Editing a nanobody against a HigA antidote protein

The target was a HigA family addiction module antidote protein from an unclassified Novosphingobium: MPVSGRRREPMIEPEISLALHPGDWFRTAIVEPYGVDLIELAHHLGFTREHLTALLHGVRPLDHVSAVRLEEAFGVSSEWLLRMQESFDLAQAGQRG

The starting binder was this nanobody (VHH): QVQLVESGGGLVQAGGSLRLSCAASGFTSSKLIVHWYRQAPGKEREWVAAILTLSGETHYADSVKGRFTISRDNAKNTVYLQMNSLKPEDTAVYYCNVLEFLPSGRIEEYWGQGTQVTVSA

Predicted starting complex, target first:
Amino acid sequence: MPVSGRRREPMIEPEISLALHPGDWFRTAIVEPYGVDLIELAHHLGFTREHLTALLHGVRPLDHVSAVRLEEAFGVSSEWLLRMQESFDLAQAGQRG
Amino acid sequence: QVQLVESGGGLVQAGGSLRLSCAASGFTSSKLIVHWYRQAPGKEREWVAAILTLSGETHYADSVKGRFTISRDNAKNTVYLQMNSLKPEDTAVYYCNVLEFLPSGRIEEYWGQGTQVTVSA
């Protein structure tokens, strides 16, 4: 039974809270609803198809360069995307049971 | 024959407000992302704000967050940029930009002609 140990905030029993990978957000908010062709998208962003696919399915992290490319291409905040990646990483490290 | 017509620019004193409009017509798809960009003299073009037309979700550059609001009137096919608490550093030509997402999966990009915003100290 893991215990973080040092200090604990009061127990807050949350509504279901899911940390969303920014690639998963981009796929579900833009790529899928807007029907974007993946080959054209990879070319537009300057990614290989393998890199893009891994990103869209949350297999690889969104790095700073990629976040800036998404902002430049689609007008989504790179800082917001990077914070989403950080939240995802923290949730994966804490892993919900 | 896509047309983007910006309006609402002008001269205003610091602390003032302006509302820019981007009237869009001629699109064959309702799947759009509408942006505002700006370019000050001697500087590179800077993204300002975006609205995803399918969800209504909005995004802002940190430099304008809390002061600018992008919104859309679906009935008029018009996107607005409400600019409050204007600063001299907001002085620029403001451009409407539209990404149109076609059924083929292609993305078409369109730019308006720009509208000048000048904020005096």

The site brought together two stretches of the target, one including W25, I30 and P33 through D37, the other running from E71 to R83. The binder's three variable loops, CDR1 to CDR3, gathered around the target's aromatic Y34 and F74, while its framework residues Y37 and W47 met the second stretch. Numbering runs sequentially along each chain and follows no antibody scheme.

Every structure and outcome here came from a computer prediction, and none was measured in a lab. Each round edited the best design so far, called the parent sequence.

Round 1. For the F101Y variant, the predicted binding affinity declined sharply. In CDR3, F101 had rested against target Y34, V36 and F74, and with tyrosine the binder could not be placed reliably. The edit added only a hydroxyl, which suggests that this hydrophobic spot had no room or no partner for it.

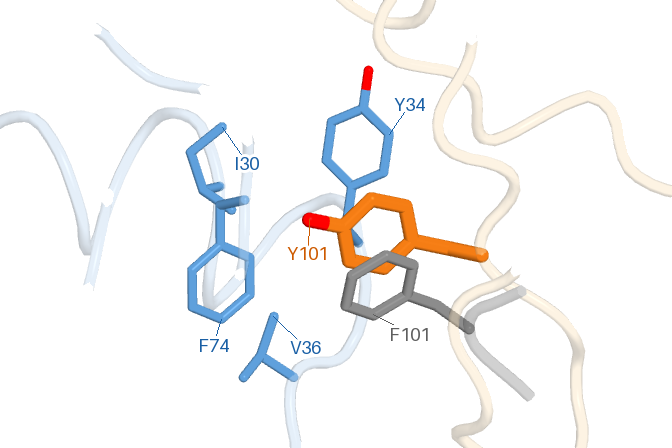
F101Y beside target I30, Y34, V36 and F74, with the old side chain in gray, the new one in orange and target residues in blue. Each close-up shows one of several predicted models, with close polar atoms joined by dashes; the text goes by what most predictions agree on, which may be fewer bonds.

Round 2. K31Y+E57Q on the target: a probable large impairment. In CDR1, K31 had lain against target Y34 and hydrogen-bonded to the P33 backbone, while E57 in CDR2 had touched target W25. The variant gave no trustworthy complex, and the effects of the two edits could not be separated.

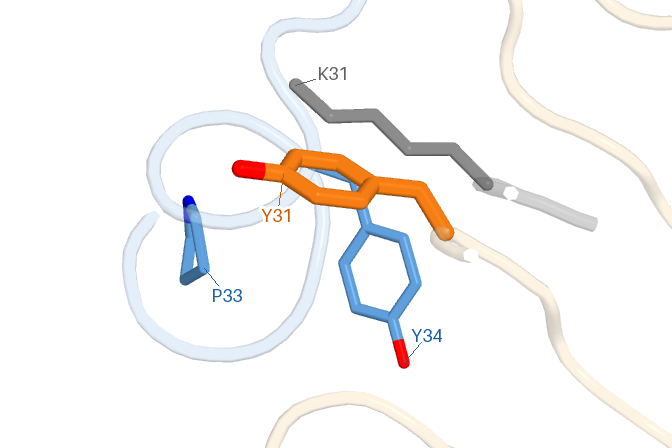
K31Y beside target P33 and Y34.

Round 3. With K31R, the binder was predicted to hold the target about as tightly as the parent sequence did. Arginine kept the positive charge and the contact with target Y34 but lost the bond to P33. Elsewhere, binder H35 gained a hydrogen bond to the target's G75 backbone. The edit was set aside.

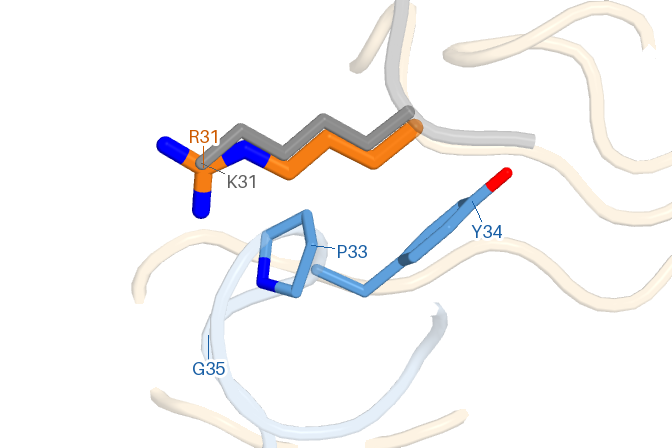
K31R beside target P33, Y34 and G35.

Round 4. For the G105K variant, the computed affinity improved. This CDR3 glycine had offered only a backbone-to-backbone hydrogen bond with target D37. Lysine preserved it and also lay against target G35, V36 and D37, so the gain plausibly came from covering more of that loop. G105K entered the parent sequence.

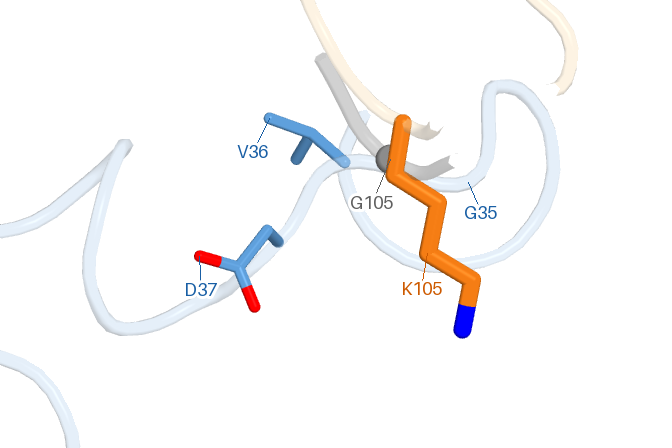
G105K beside target G35, V36 and D37.

Round 5. K31R+L52Y on the target: a probable large improvement. In CDR2, L52 had touched only target I30, whereas tyrosine also reached W25 and hydrogen-bonded to the backbones of F74 and G75. Binder R31 stayed against target Y34. The binder gave up hydrogen bonds from positions 31, 32 and 35, along with E57's contact with target W25. Since K31R alone had been neutral on the earlier parent sequence, tyrosine was the likelier source of the gain, though it was not tested alone. Both edits were carried forward.

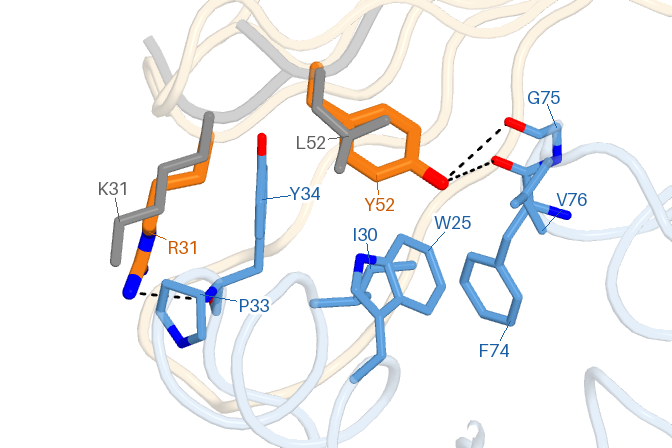
K31R+L52Y among target W25, I30, P33, Y34, F74, G75 and V76.

Round 6. With L102S, the binder was expected to hold the target more loosely. Leucine and serine alike only grazed target G35, so the contacts did not explain the loss. The parent sequence kept its CDR3 leucine.

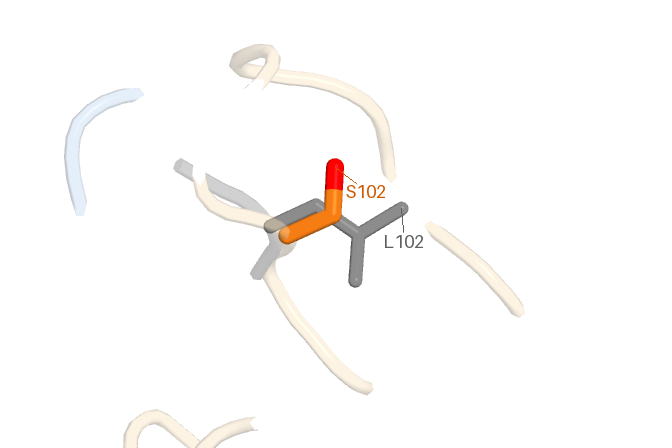
L102S, with no target residue close enough to be drawn.

Round 7. For the E109L variant, the modelled affinity fell steeply. E109 in CDR3 had only brushed target H44, yet the variant had no dependable placement. So marginal a contact did not account for the result, although the glutamate may have helped to shape its own loop.

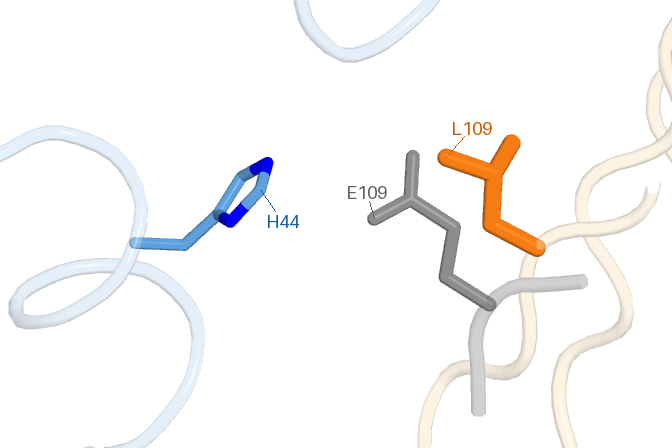
E109L beside target H44.

Round 8. L32F+Y52S on the target: a probable severe impairment. Binder L32 had scarcely reached target Y34, while binder Y52 had linked target W25 and I30 to the F74 and G75 backbones. No reliable complex emerged. Serine was probably too short to do the tyrosine's work, but the bulkier residue at 32 could also have contributed.

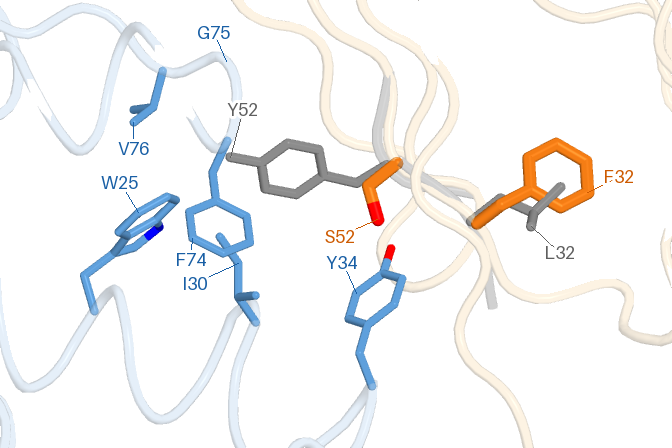
L32F+Y52S laid onto the earlier design's pose, with target W25, I30, Y34, F74, G75 and V76.

Round 9. With F101V, predicted binding was far looser. In this parent sequence, F101 touched target I30, Y34, V36 and F74, but valine reached only Y34 and V36. Other contacts shifted too: binder Y52 traded target W25 for Y34, and binder I107 lost its backbone hydrogen bond to target E40. Being hydrophobic was apparently not enough without the ring's reach.

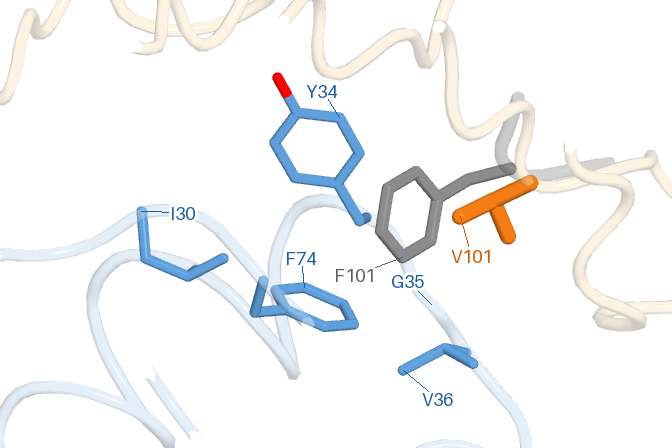
F101V beside target I30, Y34, G35, V36 and F74.

Round 10. For the H35S+F101R variant, the computed affinity dropped heavily. Binder H35 and F101 had both leaned on target F74, and their replacements left the binding arrangement uncertain. A charge in the hydrophobic setting of position 101 was a plausible cause, though shortening the CDR1 residue at 35 may have added to it.

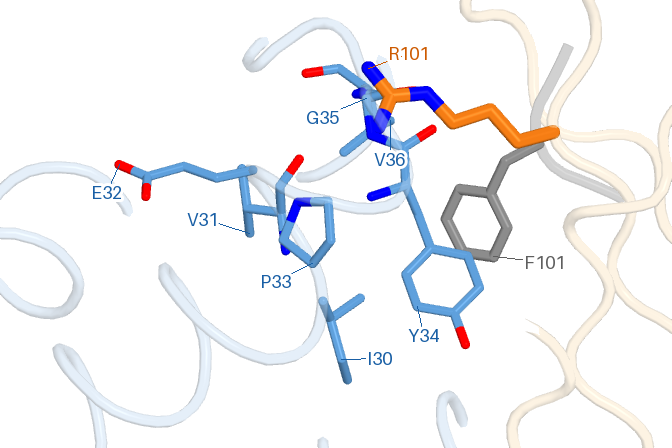
F101R laid onto the earlier design's pose, with target I30 through V36.

Round 11. L54R on the target: a probable impairment. In CDR2, L54 had covered target P33 and Y34. Arginine kept the packing and the backbone hydrogen bond with Y34 but lost P33, whose nonpolar ring seemed better suited to a compact, branched side chain.

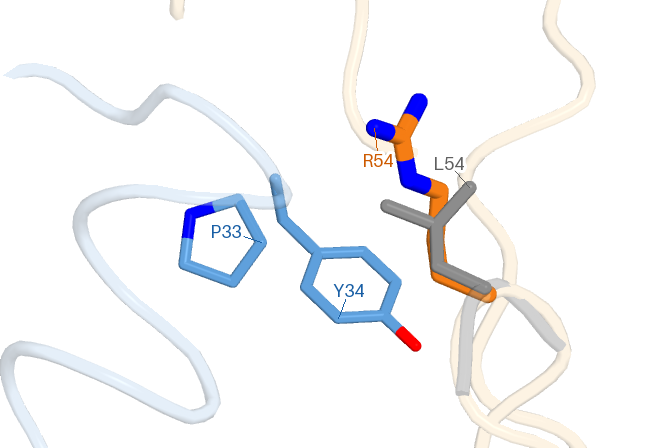
L54R beside target P33 and Y34.

Round 12. With L32I, the binder was predicted to bind much like the parent sequence. Both isomers made only glancing contact with target Y34, consistent with a conservative swap at the edge of the interface. Binder L32 stayed.

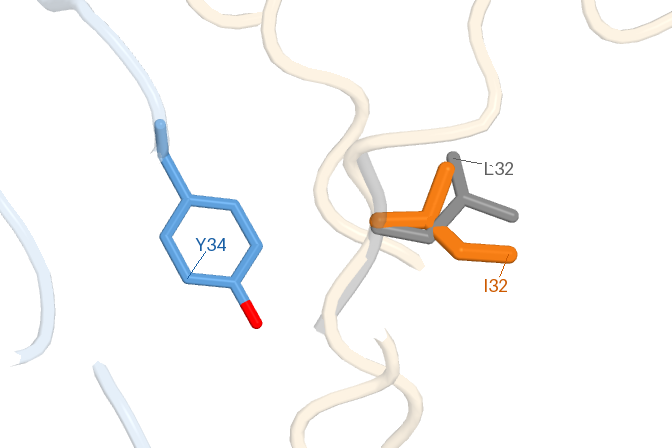
L32I beside target Y34.

Round 13. For the R31L variant, the expected affinity declined greatly. Leucine met target Y34 as arginine had, and binder I33 even gained contact with target F74, so the contacts offered no explanation. Because lysine and arginine had performed alike, position 31 may have needed a long, positively charged side chain.

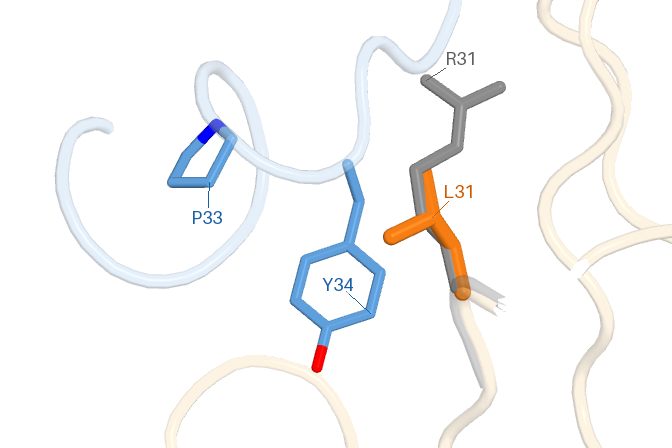
R31L beside target P33 and Y34.

Round 14. F101G on the target: a probable major impairment. Glycine removed the whole side chain that had sat among target I30, Y34, V36 and F74, and the binder found no convincing position. As with valine, the likely cost was unfilled space, perhaps joined here by a floppier CDR3.

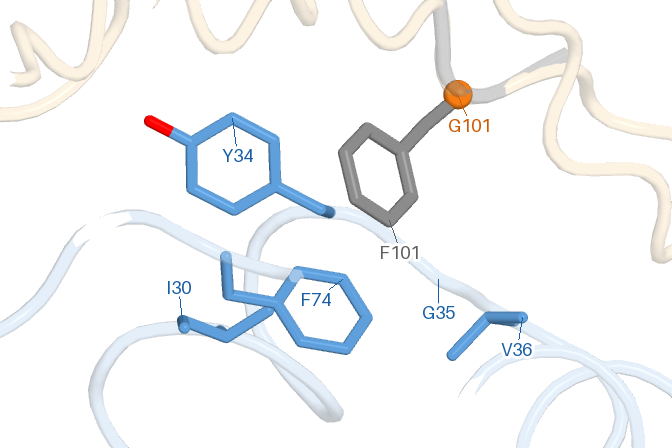
F101G laid onto the earlier design's pose, with target I30, Y34, G35, V36 and F74.

Round 15. With K105G, the binder held the target more loosely in the prediction. The backbone bond to target D37 survived, but the packing along G35, V36 and D37 disappeared, as did a salt bridge between binder R106 and target E40. This reversal of round 4 supported a role for the lysine side chain itself.

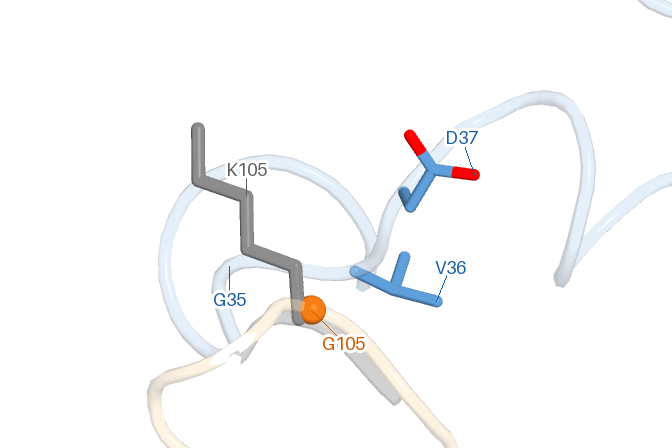
K105G beside target G35, V36 and D37.

Round 16. For the I33L+Y52I variant, the modelled affinity was much lower. Binder I33 had nestled against target I30 and Y34, and leucine changed its branching. Isoleucine at 52 lacked both the ring and the hydroxyl of tyrosine. With no credible complex to inspect, either edit or both could have been responsible.

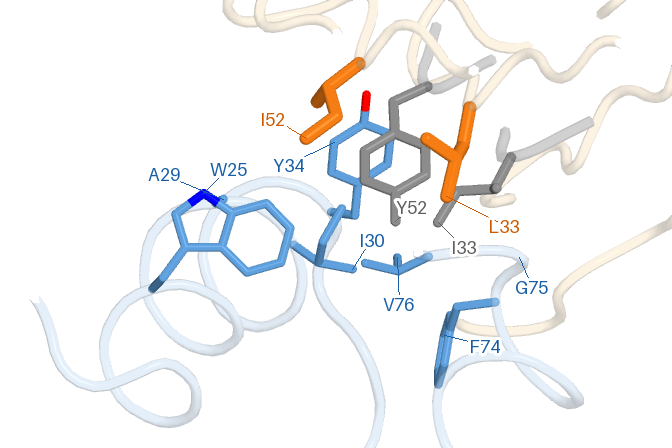
I33L+Y52I among target W25, A29, I30, Y34, F74, G75 and V76.

Round 17. K105H+I107N on the target: a probable large impairment. Binder H105 touched and hydrogen-bonded to target G35 but let go of V36 and D37. Binder I107 had contacted target V36, E40, H44 and F74, whereas the polar asparagine held nothing consistently. The binder also lost its R106 salt bridge and the bond from Y52 to target G75. Together, the edits appeared to loosen this side of CDR3.

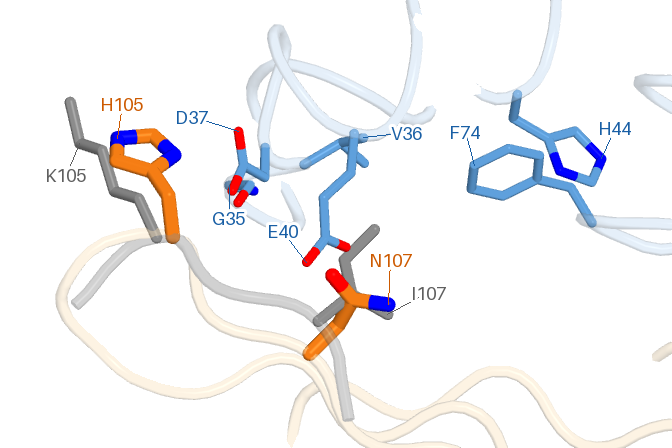
K105H+I107N among target G35, V36, D37, E40, H44 and F74.

Round 18. With Y52M+R106N, the binder was expected to bind far more weakly. Methionine still touched target W25 and I30 but made no hydrogen bonds to the F74 and G75 backbones. Binder N106 hardly reached target E40, with which arginine had formed a salt bridge. Both edits removed polar contacts, so neither could be singled out.

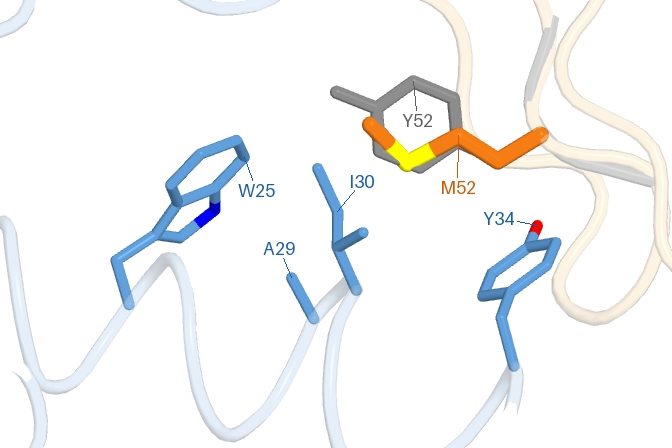
Y52M, with the old binder laid onto the new pose, beside target W25, A29, I30 and Y34.

Round 19. For the H35M variant, the predicted affinity improved. Binder H35 had rested on target F74, having lost its hydrogen bond in round 5. Methionine kept that contact and added target G75. A flexible, nonpolar side chain probably fitted better than a polar ring with no bonding partner on the target. H35M was kept.

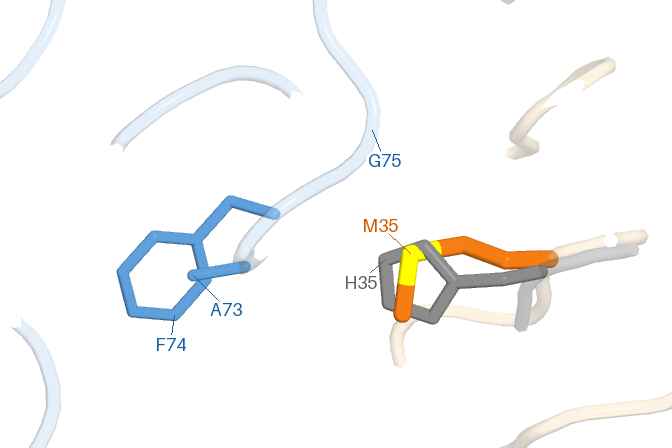
H35M beside target A73, F74 and G75.

The best design carried K31R+H35M+L52Y+G105K and was predicted to bind far better than the start, with a confidently modelled interface: QVQLVESGGGLVQAGGSLRLSCAASGFTSSRLIVMWYRQAPGKEREWVAAIYTLSGETHYADSVKGRFTISRDNAKNTVYLQMNSLKPEDTAVYYCNVLEFLPSKRIEEYWGQGTQVTVSA

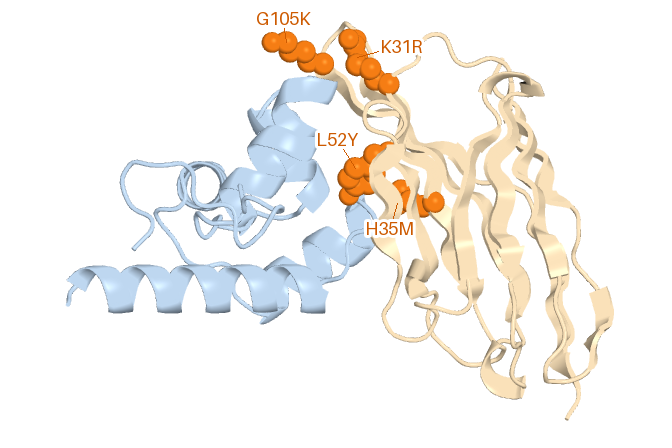
The whole final complex, with the target in pale blue, the binder in pale orange and the side chains that differ from the start as orange spheres.

The predictions favored a binder that covered the target's I30, Y34, V36 and F74 with well-fitted hydrophobic side chains. Binder position 101 gave the clearest lesson, since phenylalanine far outperformed tyrosine, valine and glycine. Methionine suited position 35 and leucine suited 54. Binder I33 and I107 completed this surface, although they were only ever changed alongside other edits.

Around that core, the predictions favored tyrosine at binder position 52, where it could both pack against target W25 and I30 and bond to the F74 and G75 backbones. They also preferred lysine or arginine at binder position 31, and lysine over glycine at 105, along the target's G35 to D37 loop. The changes to avoid in the binder were shrinking F101 or making it more polar, putting leucine at 31 and, on the evidence of paired edits, replacing Y52. Binder L102 and E109 were also worth keeping, because replacing either lowered the predicted affinity even though they hardly met the target.